Side-chain changes in a minibinder designed against a DUF86 protein

The target is a DUF86 domain-containing protein from Methylocystaceae, possibly a single domain of it. Its site is a largely helical surface with an adjoining loop, and the binder was a 94-residue minibinder facing it with two helices. All structures here were computed, and each statement about binding is a prediction drawn from a modeled interface, not a measurement.

Target sequence: MRRKTPLAPVGHMLESAVLALSYVEGMSKDDFVADRRTRQAVVMNLLIIGEMAGRLARDHNEFCAKYPDAPWLKMTSMRNRIAHGYFELDLDIVWDTVNYSLPELIAFLEPIHKELLRQDSRC

Starting binder: MDEEKEKIKDKIEDKIEYPEIVLDFLEDQIKEAKKFIKKYKKLIKKAKKEKASEKVIKEYEKMYKKLKKDLKEDKEWYEEFKKKYDILVKLLNQ

The predicted pose of the binder on its target:
């Protein structure tokens, strides 16, 4: 079995970030806290982001080293907190992550994802 | 042939990751909801026996109803993702 490139985990992270941001579109923070179905959907996508960031750190450490400004450790830490159950999440942190961190993550990952797609087509 | 089979296996392994992670989360949520439902059922019974204020009993009953609704919602999510997961596992084992 050959080692996978960072293309798949980066793609999953980007897709999940876009979905999570879309789910809270037009919501206030109070709306978010009161809407459990939306909170669960957002948390599911943050779990994906954290898991994929962890895989990048484990399997593609040289790739991560190219982008020292990316919050790799923060994303992996979110995965661990989410994996230990819903009640261990700070909903203020979740809300802030979606509204203030994910737009930056999307803008960061889009050109990287395009470059990885170009590299994959060369093989 | 080996290269094509390996590419298909890799794609299935990629797709199984999302429902696998989500199911693990939902299992924890379902377990927690069941635990709190049992707790609040006992709290309501004790509060009625000890003639606690109507406000306290109503708050416990409100939380109990919320937990039952949350459990139903998480079970529906679980069933949806379990179906997706089971299909992918079957394909992986072919």
């Amino acid at each position: 079995m050959r080692r996978k490139t960072p293309l798949a985990p980066v793609g999953h992270m980007l897709e999940s970030a876009v979905l999570a941001l879309s789910y809270v579109e037009g919501m206030s923070k109070d709306d978010f806290v009161a809407d459990r179905r939306t909170r669960q959907a957002v948390v599911m996508n943050l779990l994906i982001i954290g898991e994929m960031a962890g895989r990048l750190a484990r399997d593609h450490n040289e790739f991560c080293a190219k982008y020292p400004d990316a919050p790799w450790l923060k994303m992996t830490s979110m995965r661990n907190r989410i994996a230990h159950g819903y009640f261990e999440l700070d909903l203020d942190i979740v809300w802030d992550t979606v509204n203030y961190s994910l737009p930056e993550l999307i803008a960061f990952l889009e050109p990287i994802h395009k470059e990885l797609l170009r590299q994959d087509s060369r093989c | 042939m080996d290269e094509e089979k390996e590419k298909i296996k890799d794609k299935i392994e990629d797709k199984i990751e999302y429902p696998e992670i989500v199911l693990d989360f939902l299992e924890d949520q379902i377990k927690e909801a069941k635990k709190f439902i049992k707790k609040y059922k006992k709290l309501i019974k004790k509060a009625k026996k000890e003639k606690a204020s109507e406000k306290v009993i109503k708050e416990y009953e409100k939380m109990y109803k919320k937990l039952k609704k949350d459990l139903k919602e998480d079970k529906e999510w679980y069933e949806e993702f379990k179906k997706k997961y089971d299909i992918l596992v079957k394909l992986l084992n072919q």

At the start, the binder's first helix lay across target M44, L47 and I48 and reached Y86 and F87 in the loop. Its second helix faced target R36 and R37. Each design was compared with the parent sequence, meaning the best one up to that point. Changes always refer to binder residues.

With L26→E, computed binding went down sharply. The leucine, in the first helix, had rested against target M44, and the variant could not be placed on the target reliably. A carboxylate is probably a poor replacement for a greasy side chain beside methionine.

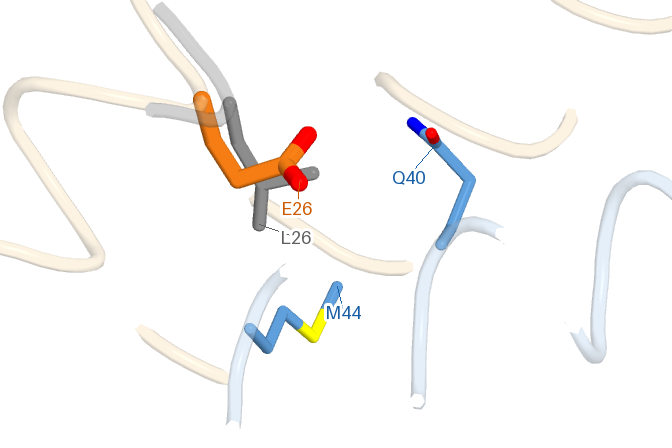
L26→E laid onto the earlier pose near target Q40 and M44, with the old side chain gray, the new one orange and target residues blue. Each close-up shows one of several predicted models, with close polar atoms joined by dashes; the discussion ignores those that don't recur across predictions.

E17→L + Y18→H made a much poorer predicted binder. In the first helix, E17 had touched target M52 and formed a salt bridge with R55, while Y18 had hydrogen-bonded to target N45 and leaned on I48. No dependable pose emerged. Leucine cannot keep a salt bridge and histidine has less reach than tyrosine, but either change could be responsible.

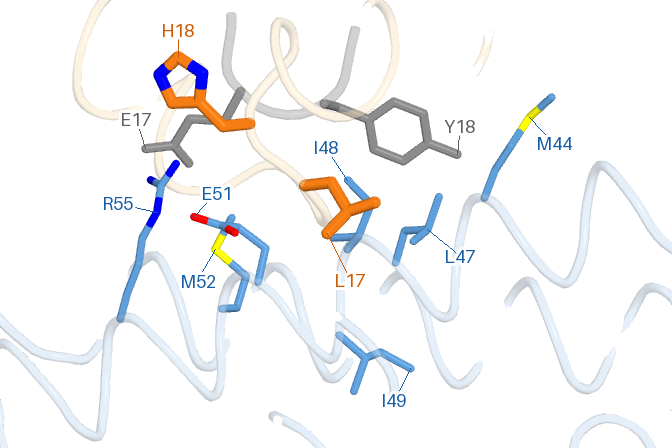
E17→L + Y18→H laid onto the earlier pose, with target residues including I48, M52 and R55.

Predicted affinity fell with L26→K, though less steeply than with glutamate. The leucine contact with target M44 again gave way to an uncertain pose. Since both charges did worse, this position seems to need a nonpolar side chain.

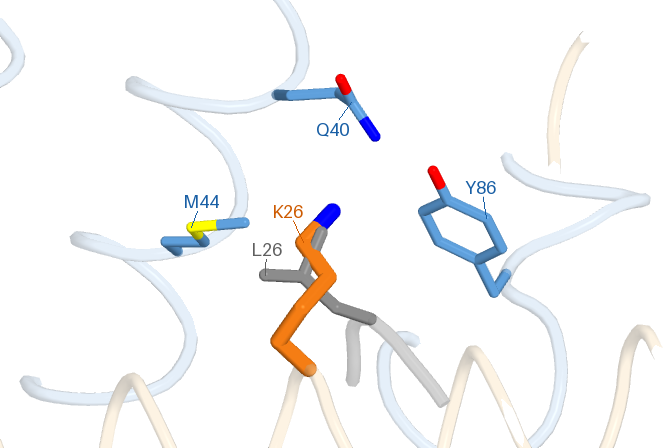
L26→K beside target Q40, M44 and Y86.

For E17→D + F25→Y, computed binding went up a great deal. The shorter acid at 17 kept the contact with target M52 and the salt bridge to R55. Y25, in the middle of the first helix, kept phenylalanine's contacts with target V43, M44 and L47 and also touched and hydrogen-bonded to Q40, while binder Q29 lost its own bond to Q40. A ring ending in a hydroxyl suits a greasy patch with a polar rim, although neither change was tested alone. This became the parent sequence.

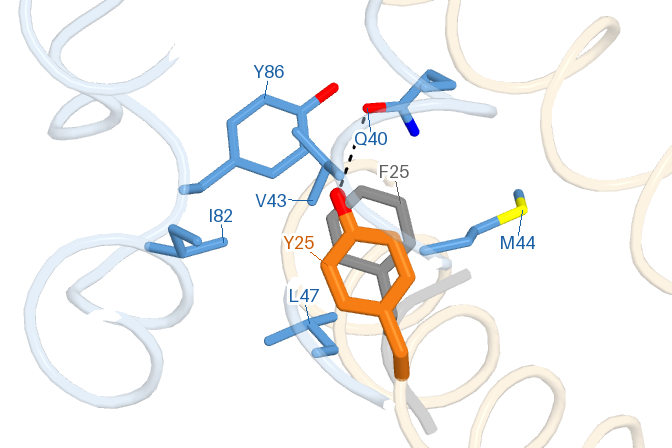
F25→Y among target residues including Q40, V43, M44 and L47.

D14→P + E73→D lowered predicted affinity, and the pose shifted. D14, in the first helix, had made a backbone hydrogen bond with target H12, whereas proline ended up against M44. In the second helix, the salt bridge from position 73 moved from target R36 to R37, and binder Y18 lost its hold on target N45. Proline may have distorted the helix, but the shorter acid could also have contributed.

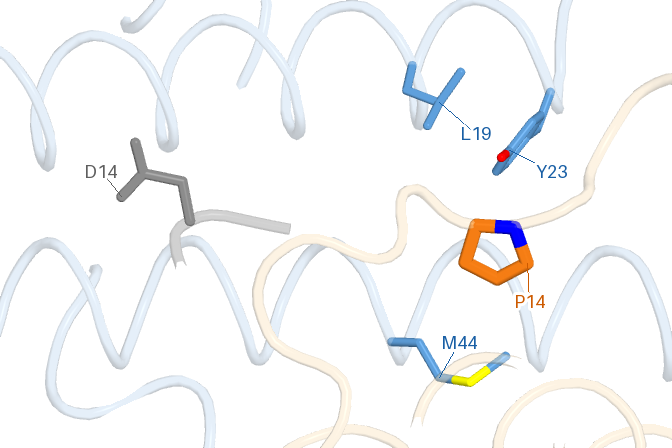
D14→P with the old binder laid onto the new pose, near target L19, Y23 and M44.

E32→Q left computed binding about level, so the parent sequence stayed. Both acid and amide lay against target Y86, suggesting that charge mattered little at this first-helix position. A contact between binder E6 and target R2 disappeared without evident cost.

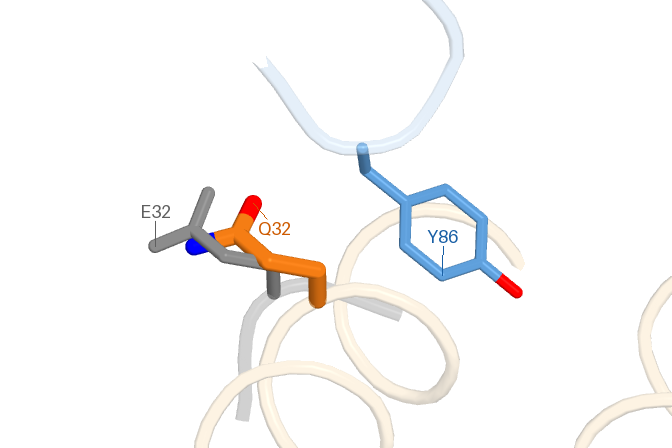
E32→Q next to target Y86.

D17→E + Q29→M + W77→L gave a far poorer predicted binder. In the parent sequence, D17 had met target M52 and R55, Q29 had touched Y86, and W77 in the second helix had covered R37 and M44. The variant had no trustworthy placement. Losing the broad tryptophan ring is a plausible cause, but the changes cannot be separated.

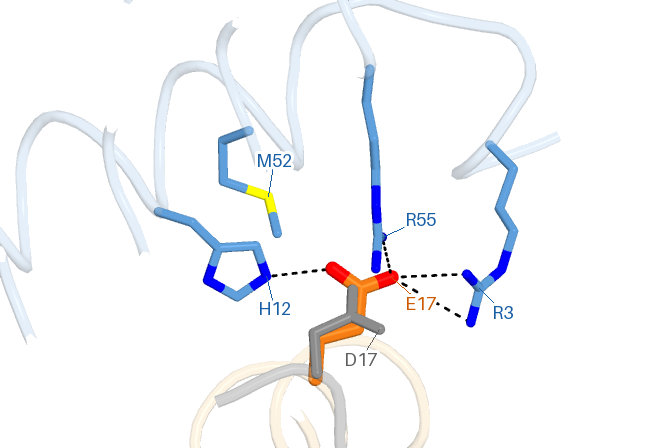
D17→E near target R3, H12, M52 and R55.

After D74→H, predicted affinity fell steeply. This second-helix aspartate had formed a salt bridge with target R36 and a hydrogen bond with Q40, and without it the pose was unreliable. Histidine is bulkier and has no negative charge, so it probably could not serve both partners.

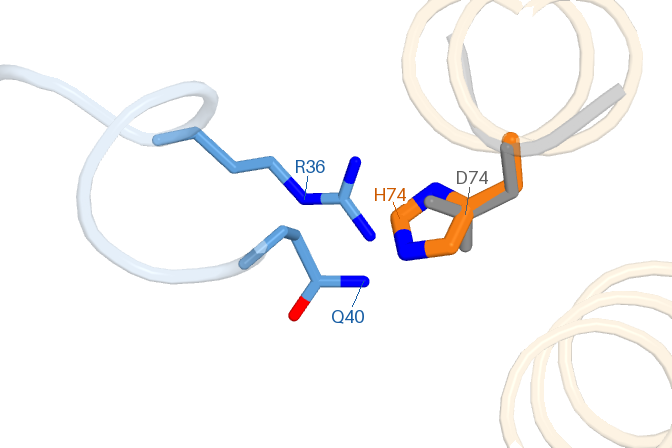
D74→H laid onto the earlier pose beside target R36 and Q40.

Computed binding went down heavily with L67→H + W77→N. Both sit in the second helix, where L67 had touched target Y86 and F87, and W77 had lain over R37 and M44. No convincing complex was predicted. Both changes traded hydrophobic surface for polar groups, and their shares of the loss are unknown.

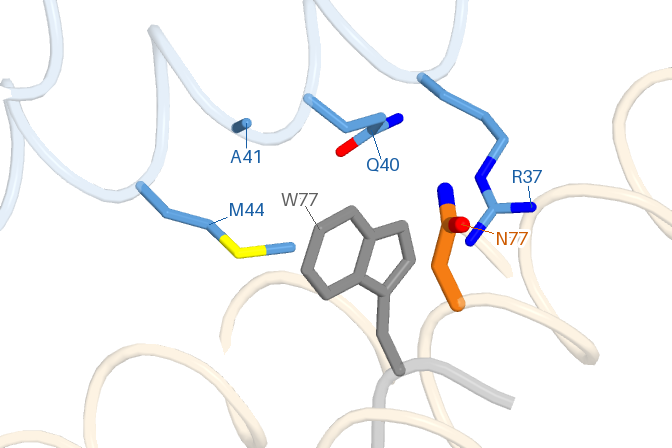
W77→N near target R37, Q40, A41 and M44.

L67→V was about as good a predicted binder as the parent sequence and was not kept. Valine still reached target Y86 but no longer F87, while binder D70 gained hydrogen bonds to target R36 and Y86. A smaller nonpolar residue seems tolerable here, perhaps because those bonds compensated.

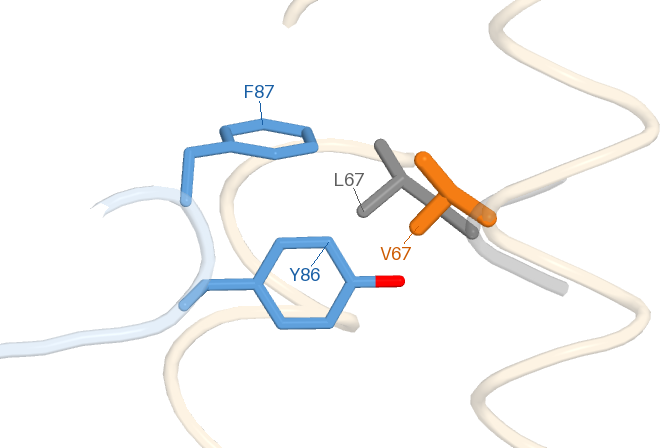
L67→V beside target Y86 and F87.

Predicted affinity rose with Y18→R. Tyrosine had engaged target N45 and I48. Arginine kept the N45 hydrogen bond and the I48 contact, reached target H12 and E15, and hydrogen-bonded to S16. Its long stem and polar tip probably let it span the hydrophobic patch and the polar helix next door. Binder D70 and E76 also gained interactions with target R36 and R37, respectively. R18 was carried forward.

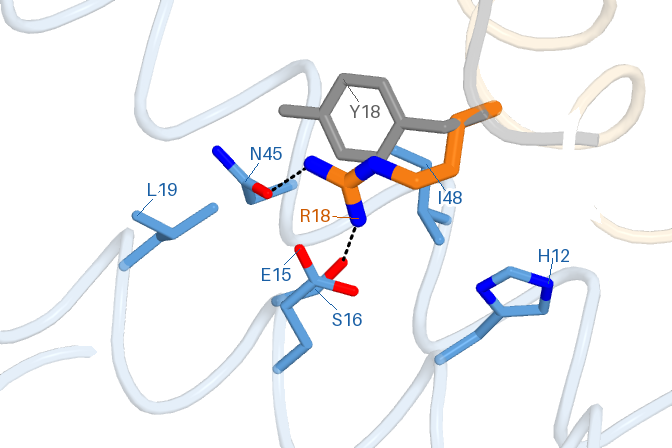
Y18→R among target H12, E15, S16, L19, N45 and I48.

K15→R + A33→L + D86→N produced a better predicted binder. None of the old residues had touched the target consistently. In the first helix, R15 now lay against target H12 and formed a salt bridge with E15, and L33 reached target Y86. Binder R18 added hydrogen bonds to target H12 and its own salt bridge to E15, while N86 in the second helix still had no steady contact. The gain plausibly came from extending the interface at both ends, though no single change was isolated. All three entered the parent sequence.

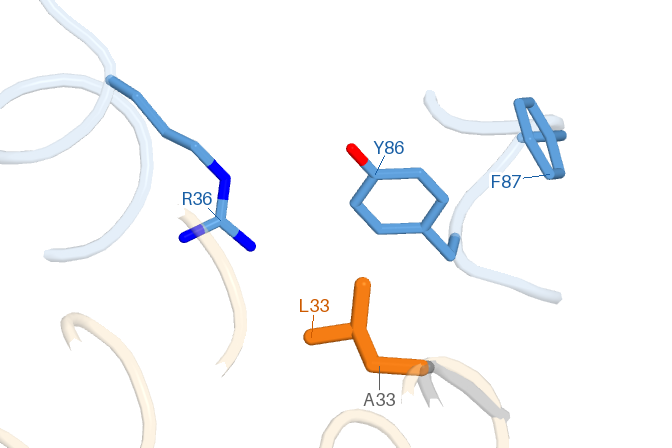
A33→L near target R36, Y86 and F87.

With F36→Y, computed binding was essentially unchanged, and phenylalanine was retained. Either ring on the first helix rested against target F87, and the added hydroxyl found no hydrogen-bond partner on the target.

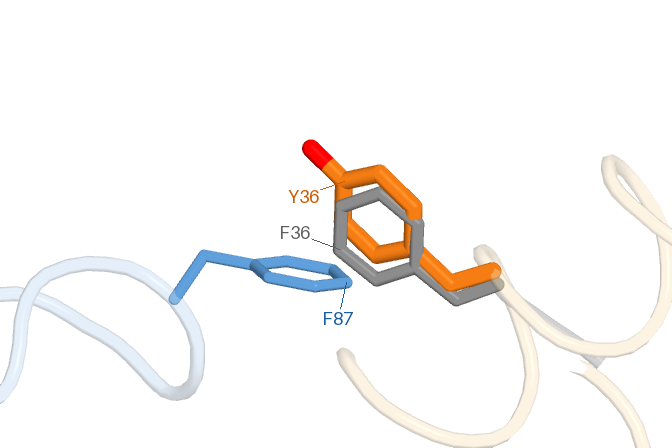
F36→Y against target F87.

E6→L + D14→G + K66→M sent predicted affinity far down. Position 6 had no steady contact either way. D14 had touched target A8 and made a backbone hydrogen bond with H12, but glycine only grazed H12. In the second helix, methionine lost K66's hydrogen bond to target Y86. Binder R18 also lost some of its grip on target H12 and E15, so both ends of the interface appear to have loosened.

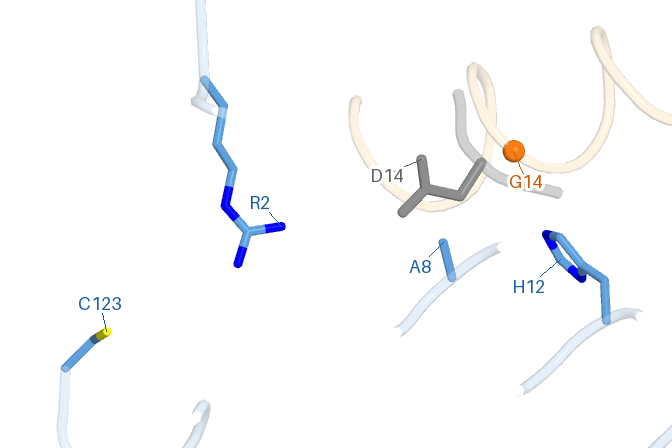
D14→G near target R2, A8, H12 and C123.

V22→A + Q29→E + F36→Y was a poorer predicted binder. Along the first helix, A22 still touched target M44 and Y36 still touched F87. Where Q29 had only brushed the target, E29 gained a salt bridge to R36, a hydrogen bond to Q40 and contact with Y86. However, binder R18 lost its hydrogen bonds to target H12, and binder E73 lay less closely against target R36. F36→Y was neutral alone, so suspicion falls on thinner cover over M44 or an extra acid crowding those already around R36.

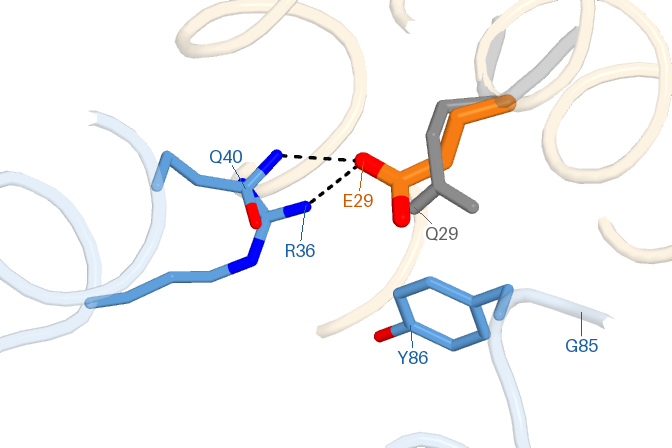
Q29→E beside target R36, Q40, G85 and Y86.

Computed binding went down markedly for D10→L + D17→Y + D74→P, and the pose became uncertain. D10 had only skimmed target M1 and R122, but D17 and D74 had formed salt bridges with R55 and R36, and D74 had also bonded to Q40. Removing those acids and putting proline into a helix could each be damaging.

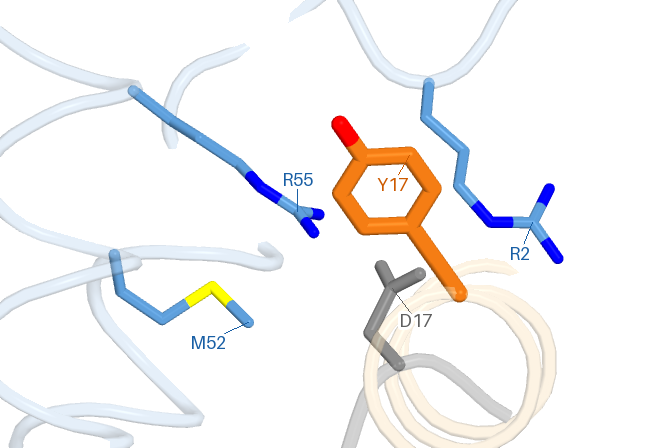
D17→Y laid onto the earlier pose near target R2, M52 and R55.

D10→E + D14→G caused a large fall in predicted affinity. E10 gained a salt bridge with target R2, and G14 kept the backbone bond with H12 but lost the contact with A8. Binder R18 lost its hydrogen bonds to target H12, and W77 its contact with target Q40. Both designs containing G14 fared badly and disturbed R18, which suggests that glycine's flexibility unsettles this stretch of helix, though it was never tested alone.

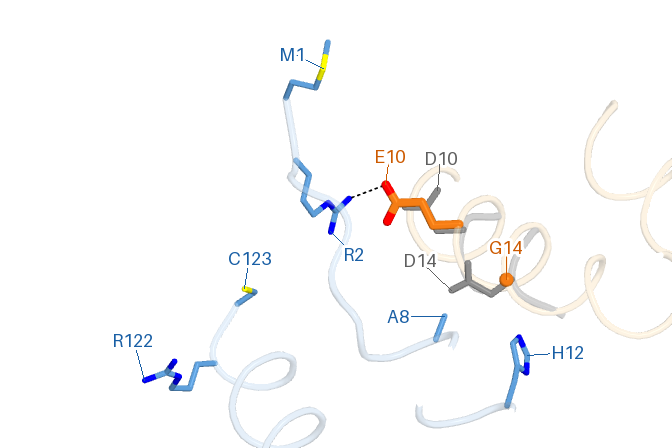
D14→G and D10→E near target residues including R2, A8 and H12.

The best design overall carried K15→R + E17→D + Y18→R + F25→Y + A33→L + D86→N. It was a far better predicted binder than the start, with a confidently modeled interface.

Final binder: MDEEKEKIKDKIEDRIDRPEIVLDYLEDQIKELKKFIKKYKKLIKKAKKEKASEKVIKEYEKMYKKLKKDLKEDKEWYEEFKKKYNILVKLLNQ

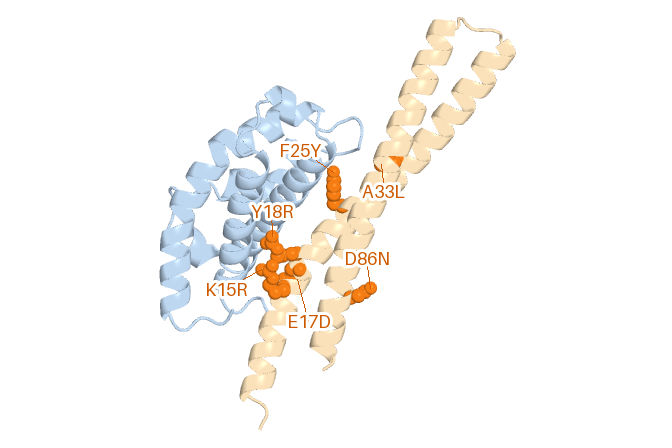
The final complex, with the target pale blue, the binder pale orange and side chains that differ from the start as orange spheres.

For this target, the predictions favor a hydrophobic center flanked by matched charges. Binder I21, V22, Y25, L26, W77 and F81 cover the patch around target M44, L47 and I48, with the tyrosine also bonding to Q40. Arginines at binder 15 and 18 suit target H12 and E15. Acids suit binder 17, facing target R55, and binder 70, 73, 74 and 80, facing R36 and R37. At the target's Y86 and F87 loop, the favored design has nonpolar side chains at binder 33, 63 and 67, an aromatic at 36 and a hydrogen-bonding lysine at 66, with some latitude at 32, 36 and 67.

The clearest things to avoid are a charge at binder 26 and histidine in place of D74. From combined changes only, the predictions also disfavor glycine or proline at 14, a smaller residue at 77 and loss of the acid at 17. A new salt bridge did not ensure better predicted binding when existing contacts were lost alongside it.